Student: A tryptophan on a target loop, surrounded by nanobody side chains, is the landmark of this site. The target is a DUF5703 family protein from Propionibacteriaceae.

Its sequence is: MSGAEFEVGQINLPRWVTNKQVQRVLTDQAEHGGWELMRLRQYRDGSRQAWLRRKIIKVRPTLYA

The starting nanobody is: DVQLVESGGGLVQPGGSLRLSCAASGFTVSTAIMGWFRQAPGKEREFIGAIDAHGDSTFYAVSVKGRFTISRDNSKNTLYLQMNSLRPEDTAVYYCAAVVIDLRGISASEYWGQGTLVTVSS

Tutor: All the structures and binding outcomes here come from computation rather than measurement. Numbering is sequential along each chain, not by an antibody scheme. Each step mutates the reference, meaning the best nanobody so far.

Student: What does V99G in CDR3 do?

Tutor: It is predicted to destabilize the complex greatly. Val99 rests against target Pro14 and that tryptophan, Trp16, and the glycine variant has no reliable pose. Removing the side chain probably costs hydrophobic packing and loosens the loop.

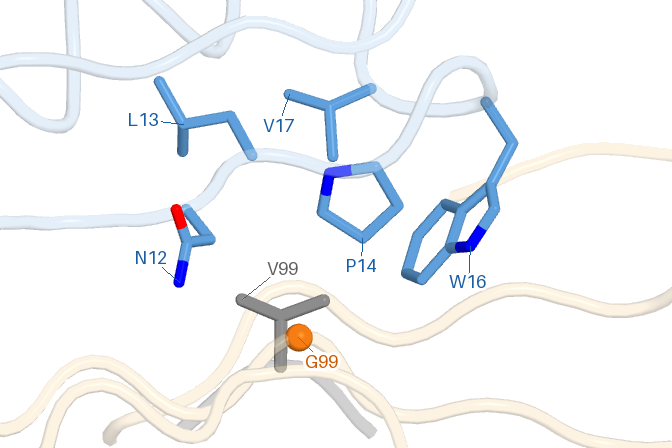
V99G near target Pro14, Trp16 and Val17, with the old side chain gray, the new one orange and target residues blue. In every panel, a dashed line is a polar contact in that particular model; some don't hold up in repeat predictions, and the text doesn't count them.

Student: What about I33V/G35R/L103D?

Tutor: Predicted binding is far weaker, and the variant cannot be placed with confidence. In the reference, CDR1 residues Ile33 and Gly35 lie by target Trp16, while Leu103 in CDR3 meets a patch including target Ile11, Trp35 and Leu52. Charges may suit these nonpolar surroundings poorly, but no single mutation can be blamed.

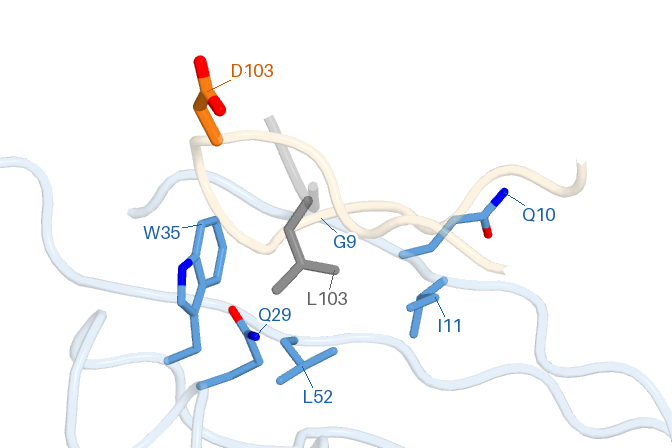
L103D, overlaid on the reference pose, near target Ile11, Gln29, Trp35 and Leu52.

Student: And H54W/I101E/S107N?

Tutor: Predicted affinity is lower, again with an uncertain pose. His54 in CDR2 normally hydrogen-bonds to target Arg24 and Asp28, Ile101 lies against target Ile11 and Val25, and Ser107 has no lasting contact. A glutamate facing that hydrophobic pair is one plausible cost.

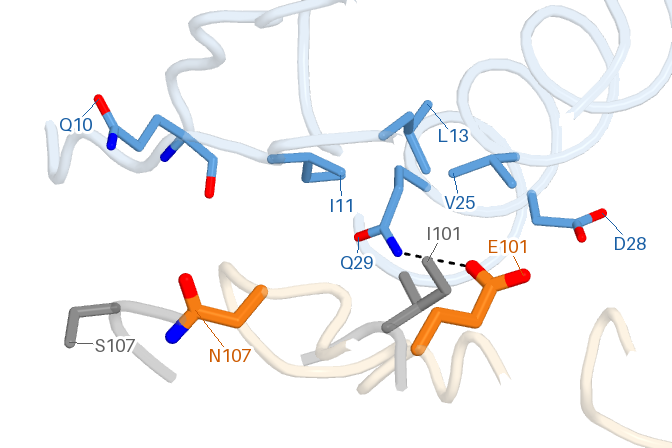
I101E and S107N with target Ile11, Leu13, Val25 and Gln29.

Student: How does F59R/G105N fare?

Tutor: The modelled interface improves, making this the reference. Phe59 in CDR2 contacts only target Thr18. Arg59 keeps that contact and adds hydrogen bonds to the target's Gln21 and Trp16 backbone, as suits a long donor side chain. Position 105 has no steady contact either way, but CDR3 shifts, with Leu103 trading target Ile11 and Leu52 for Leu26, so either mutation may contribute.

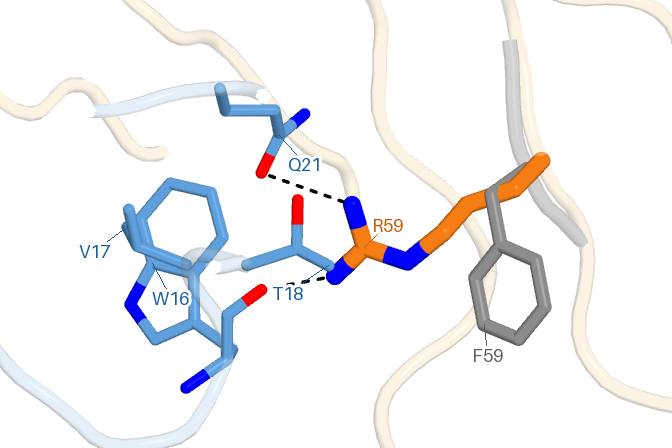
F59R, with the old binder overlaid on the new pose, near target Trp16, Thr18 and Gln21.

Student: What happens with D52L/I101W?

Tutor: The modelled interface deteriorates sharply. Leu52 in the binder touches target Gln21 and Arg24 but cannot make Asp52's hydrogen bond to Gln21. Trp101 reaches target Ile11 and Leu13 as well as Val25, yet binder positions 101 and 103 lose their backbone hydrogen bonds to target Gln29. The large ring may displace the loop.

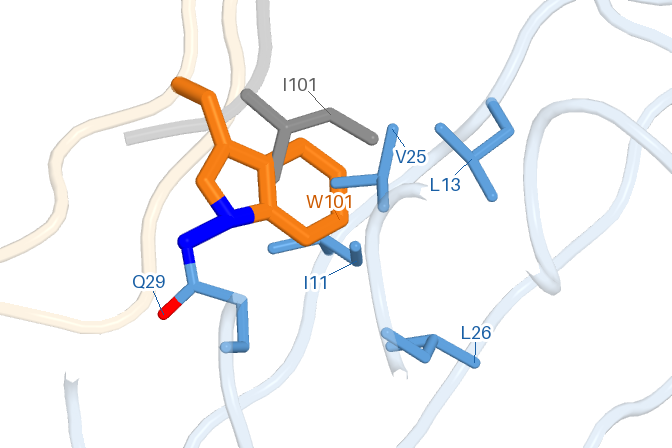
I101W among target Ile11, Leu13, Val25 and Gln29.

Student: Suppose the step is L103R alone?

Tutor: Predicted affinity is essentially unchanged, so the reference keeps leucine. Leu103 lies against target Leu26, Gln29 and Trp35, whereas arginine forms a salt bridge with target Asp28 and leans on His32. Both keep a backbone hydrogen bond to target Trp35. The charge pair seems to offset the lost packing.

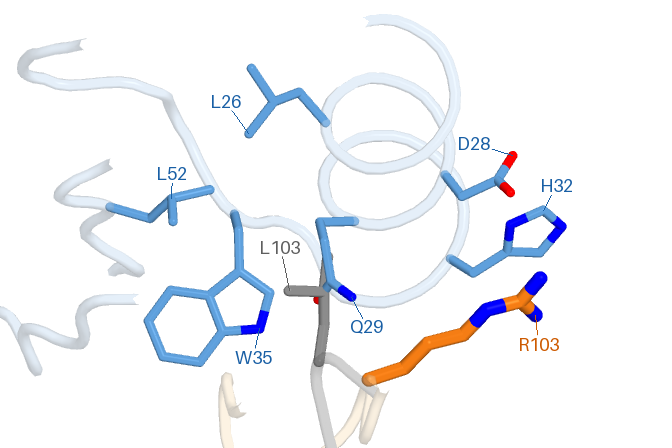
L103R with target Leu26, Asp28, His32 and Trp35.

Student: And D52G/R59Y/L103N?

Tutor: Predicted binding is about the same, and the reference stands. Gly52 and Tyr59 give up their predecessors' hydrogen bonds, and Asn103 retains only the backbone bond to target Trp35. New contacts may compensate, including a salt bridge from binder Asp56 to target Arg24 and a backbone hydrogen bond from binder Arg104 to target Arg54.

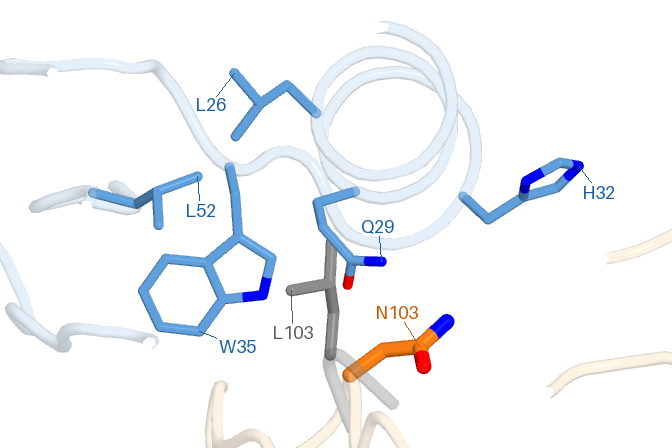
L103N beside target Leu26, Gln29, His32 and Trp35.

Student: What does A97I do?

Tutor: It is predicted to destabilize the complex. Both side chains contact target Trp16 from the base of CDR3, but binder Asp52 loses its hydrogen bond to target Gln21. Other contacts appear, so the cause is unclear; crowding beside the tryptophan is possible.

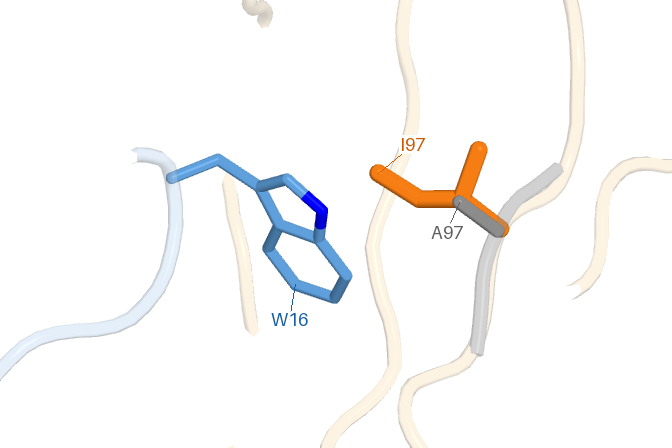
A97I next to target Trp16.

Student: How about A53Q/L103M/E110F?

Tutor: Predicted affinity is lower. Where Ala53 only grazes the target helix, Gln53 hydrogen-bonds to its Asp28 and Arg24 backbone, and Met103 packs much as leucine does. Phe110 still contacts target Pro14 but lacks Glu110's hydrogen bond to target Trp16. That loss may outweigh the gains, though this step does not isolate it.

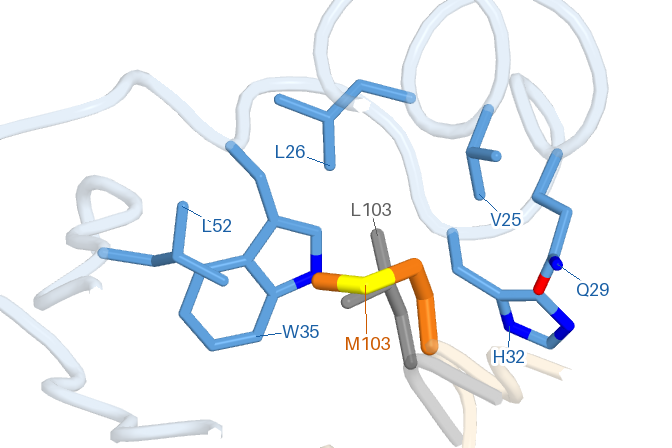
L103M among target Leu26, Gln29, Trp35 and Leu52.

Student: What comes of H54F?

Tutor: Predicted binding is stronger, and Phe54 joins the reference. Histidine here touches only target Asp28. Phenylalanine spreads over target Val25, Asp28 and Gln29, with a backbone hydrogen bond to Arg24. Its nonpolar ring probably covers this helix face better, since even polar residues offer carbon atoms to pack against.

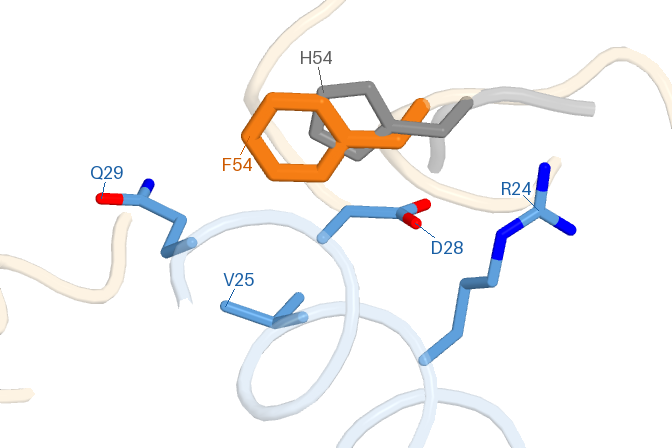
H54F with target Arg24, Val25, Asp28 and Gln29.

Student: And F54S/R59F/N105R?

Tutor: Predicted affinity is much lower. Ser54 hydrogen-bonds to target Arg24 but loses the ring's packing. Phe59 has no persistent contact, forfeiting arginine's bonds to target Trp16 and Gln21, and position 105 remains out of steady contact. Weakening two CDR2 contacts together is the likely cost.

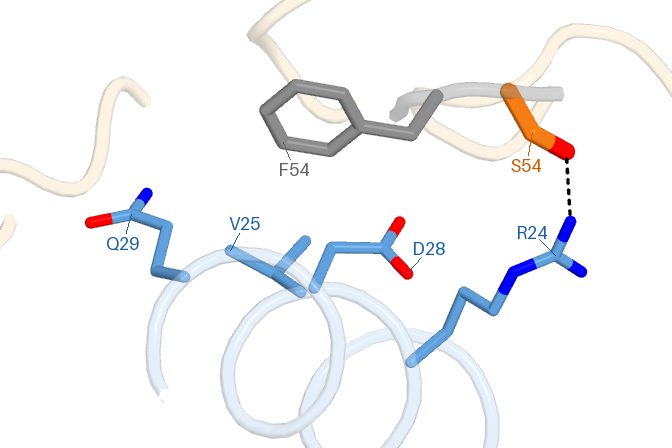
F54S beside target Arg24, Val25, Asp28 and Gln29.

Student: Where does A97W/I101N/L103T lead?

Tutor: It is predicted to destabilize the complex severely. Trp97 contacts target Trp16 and Val17, while binder Ile33 and Ala50 both lose touch with Trp16, again suggesting crowding. Asn101 hydrogen-bonds to the target helix but loses contact with its Val22, and Thr103 shifts its packing from target Leu26 and Trp35 toward Asp28 and His32. Any of these may contribute.

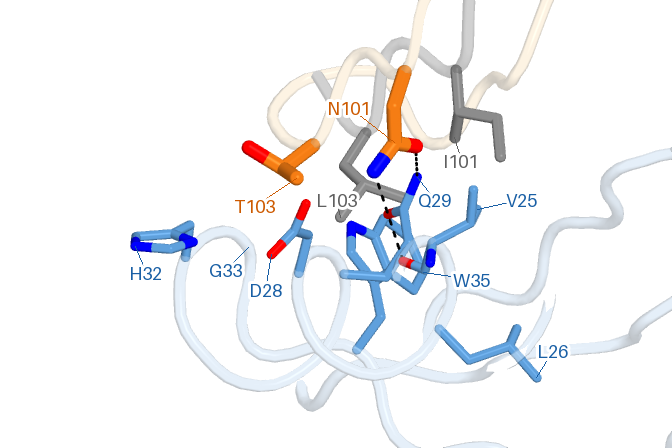
L103T and I101N with target Val25, Asp28, Gln29, His32 and Trp35.

Student: What about F54L/I101V?

Tutor: The modelled interface deteriorates. Leu54 contacts target Arg24 and Asp28 but misses Val25 and Gln29, which phenylalanine covers. Val101 keeps target Val25 and gains a backbone bond to Gln29, but no longer reaches Val22. The smaller side chains apparently fill the space less well.

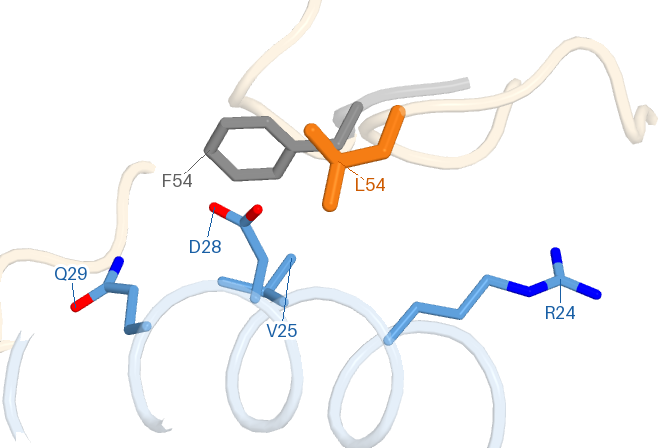
F54L near target Arg24, Val25, Asp28 and Gln29.

Student: How does A53K turn out?

Tutor: Predicted binding is weaker. Unlike alanine, Lys53 lies firmly against target Val25 and forms a salt bridge with Asp28. However, neighbouring Phe54 loses target Val25 and its backbone bond to Arg24. The lysine seems to compete with the ring for the same surface.

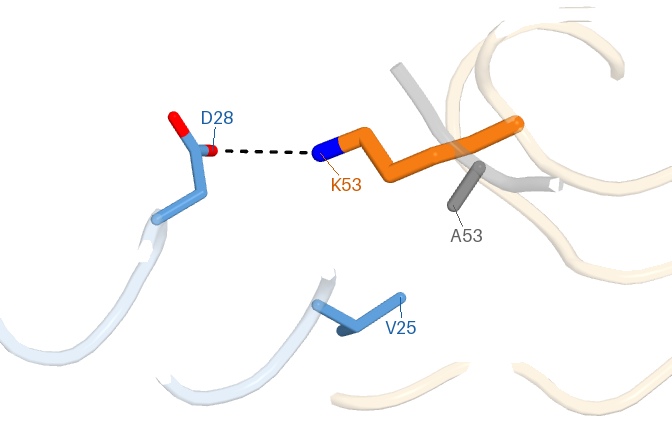
A53K with target Val25 and Asp28.

Student: And I33W?

Tutor: It lowers predicted affinity. Ile33 spans the target's loop and helix, touching Trp16, Val17, Gln21 and Val25, whereas tryptophan keeps only the valines. Binder Asp52 and Phe54 also lose hydrogen bonds, suggesting that the bulk disturbs CDR2.

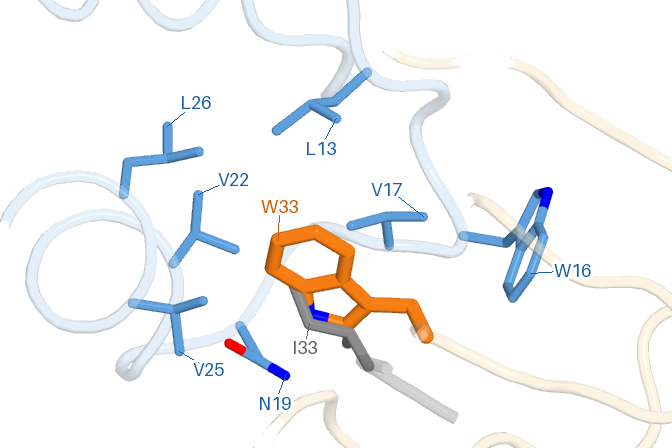
I33W among target Trp16, Val17, Val22 and Val25.

Student: What does L103R/R104S/I106A do?

Tutor: It is predicted to stabilize the complex and becomes the reference. Arg103 again exchanges leucine's packing for a salt bridge to target Asp28 and contact with His32. Where Arg104 only brushes target His32, Ser104 makes a backbone hydrogen bond to target Arg54. Ala106 keeps isoleucine's contacts with target Gly9 and Trp35, adds Leu52, and bonds backbone to backbone with Gln10. Since L103R alone is neutral in an earlier reference, the smaller neighbours may help CDR3 settle against the target's strands.

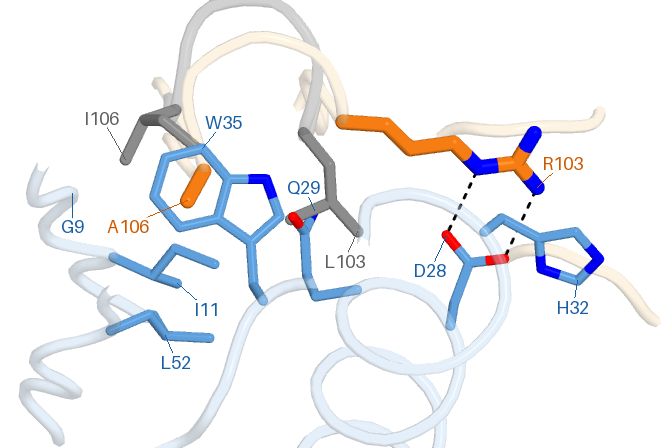
L103R and I106A with target Gly9, Asp28, His32, Trp35 and Leu52.

Student: And I33W/D102G/E110R?

Tutor: Predicted binding is far weaker, with no trustworthy pose to inspect. I33W is already unfavorable alone. Asp102 makes a backbone hydrogen bond to target Gln29, which a flexible glycine might loosen, and arginine cannot replace Glu110 as a hydrogen-bond acceptor for target Trp16. Their separate effects are unknown.

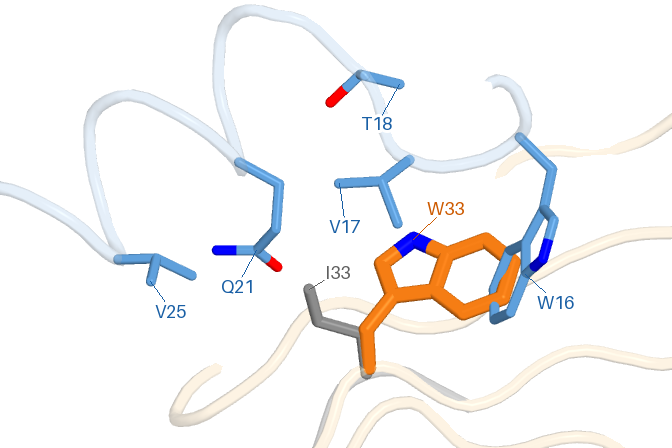
I33W, overlaid on the reference pose, near target Trp16, Val17, Gln21 and Val25.

Student: Which design is best overall?

Tutor: The one carrying H54F/F59R/L103R/R104S/G105N/I106A. Its predicted binding is far stronger than the starting nanobody's, and its interface is modelled with confidence.

Its sequence is: DVQLVESGGGLVQPGGSLRLSCAASGFTVSTAIMGWFRQAPGKEREFIGAIDAFGDSTRYAVSVKGRFTISRDNSKNTLYLQMNSLRPEDTAVYYCAAVVIDRSNASASEYWGQGTLVTVSS

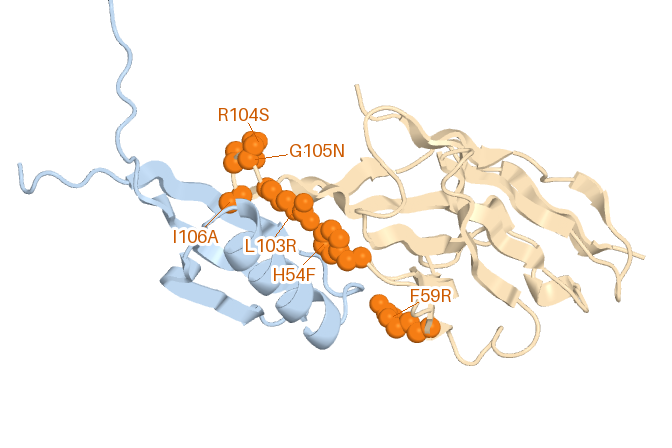
The whole final complex, with the target pale blue, the binder pale orange and side chains that differ from the start as orange spheres.

Student: So what does this target want from a binder?

Tutor: The predictions favor a close hydrophobic fit around target Trp16, supplied by binder Ile33, Ala50, Ala97, Val99 and the framework's Phe37 and Phe47. Binder Glu110 and Arg59 add hydrogen bonds there, although tyrosine at 59 is tolerated in one combination.

Against the target helix, they favor phenylalanine at binder position 54, a small residue at 53 and isoleucine at 101. Further along CDR3, they favor Arg103, paired with target Asp28, together with small residues at 104 and 106 that make backbone hydrogen bonds to the target's strands.

They argue against extra bulk at binder positions 33, 53 and 97, and against glycine at 99. Replacements of Ile101 or Glu110 also fare poorly, though always alongside other mutations. A new salt bridge or a larger side chain deserves caution whenever it displaces the contacts of its neighbours.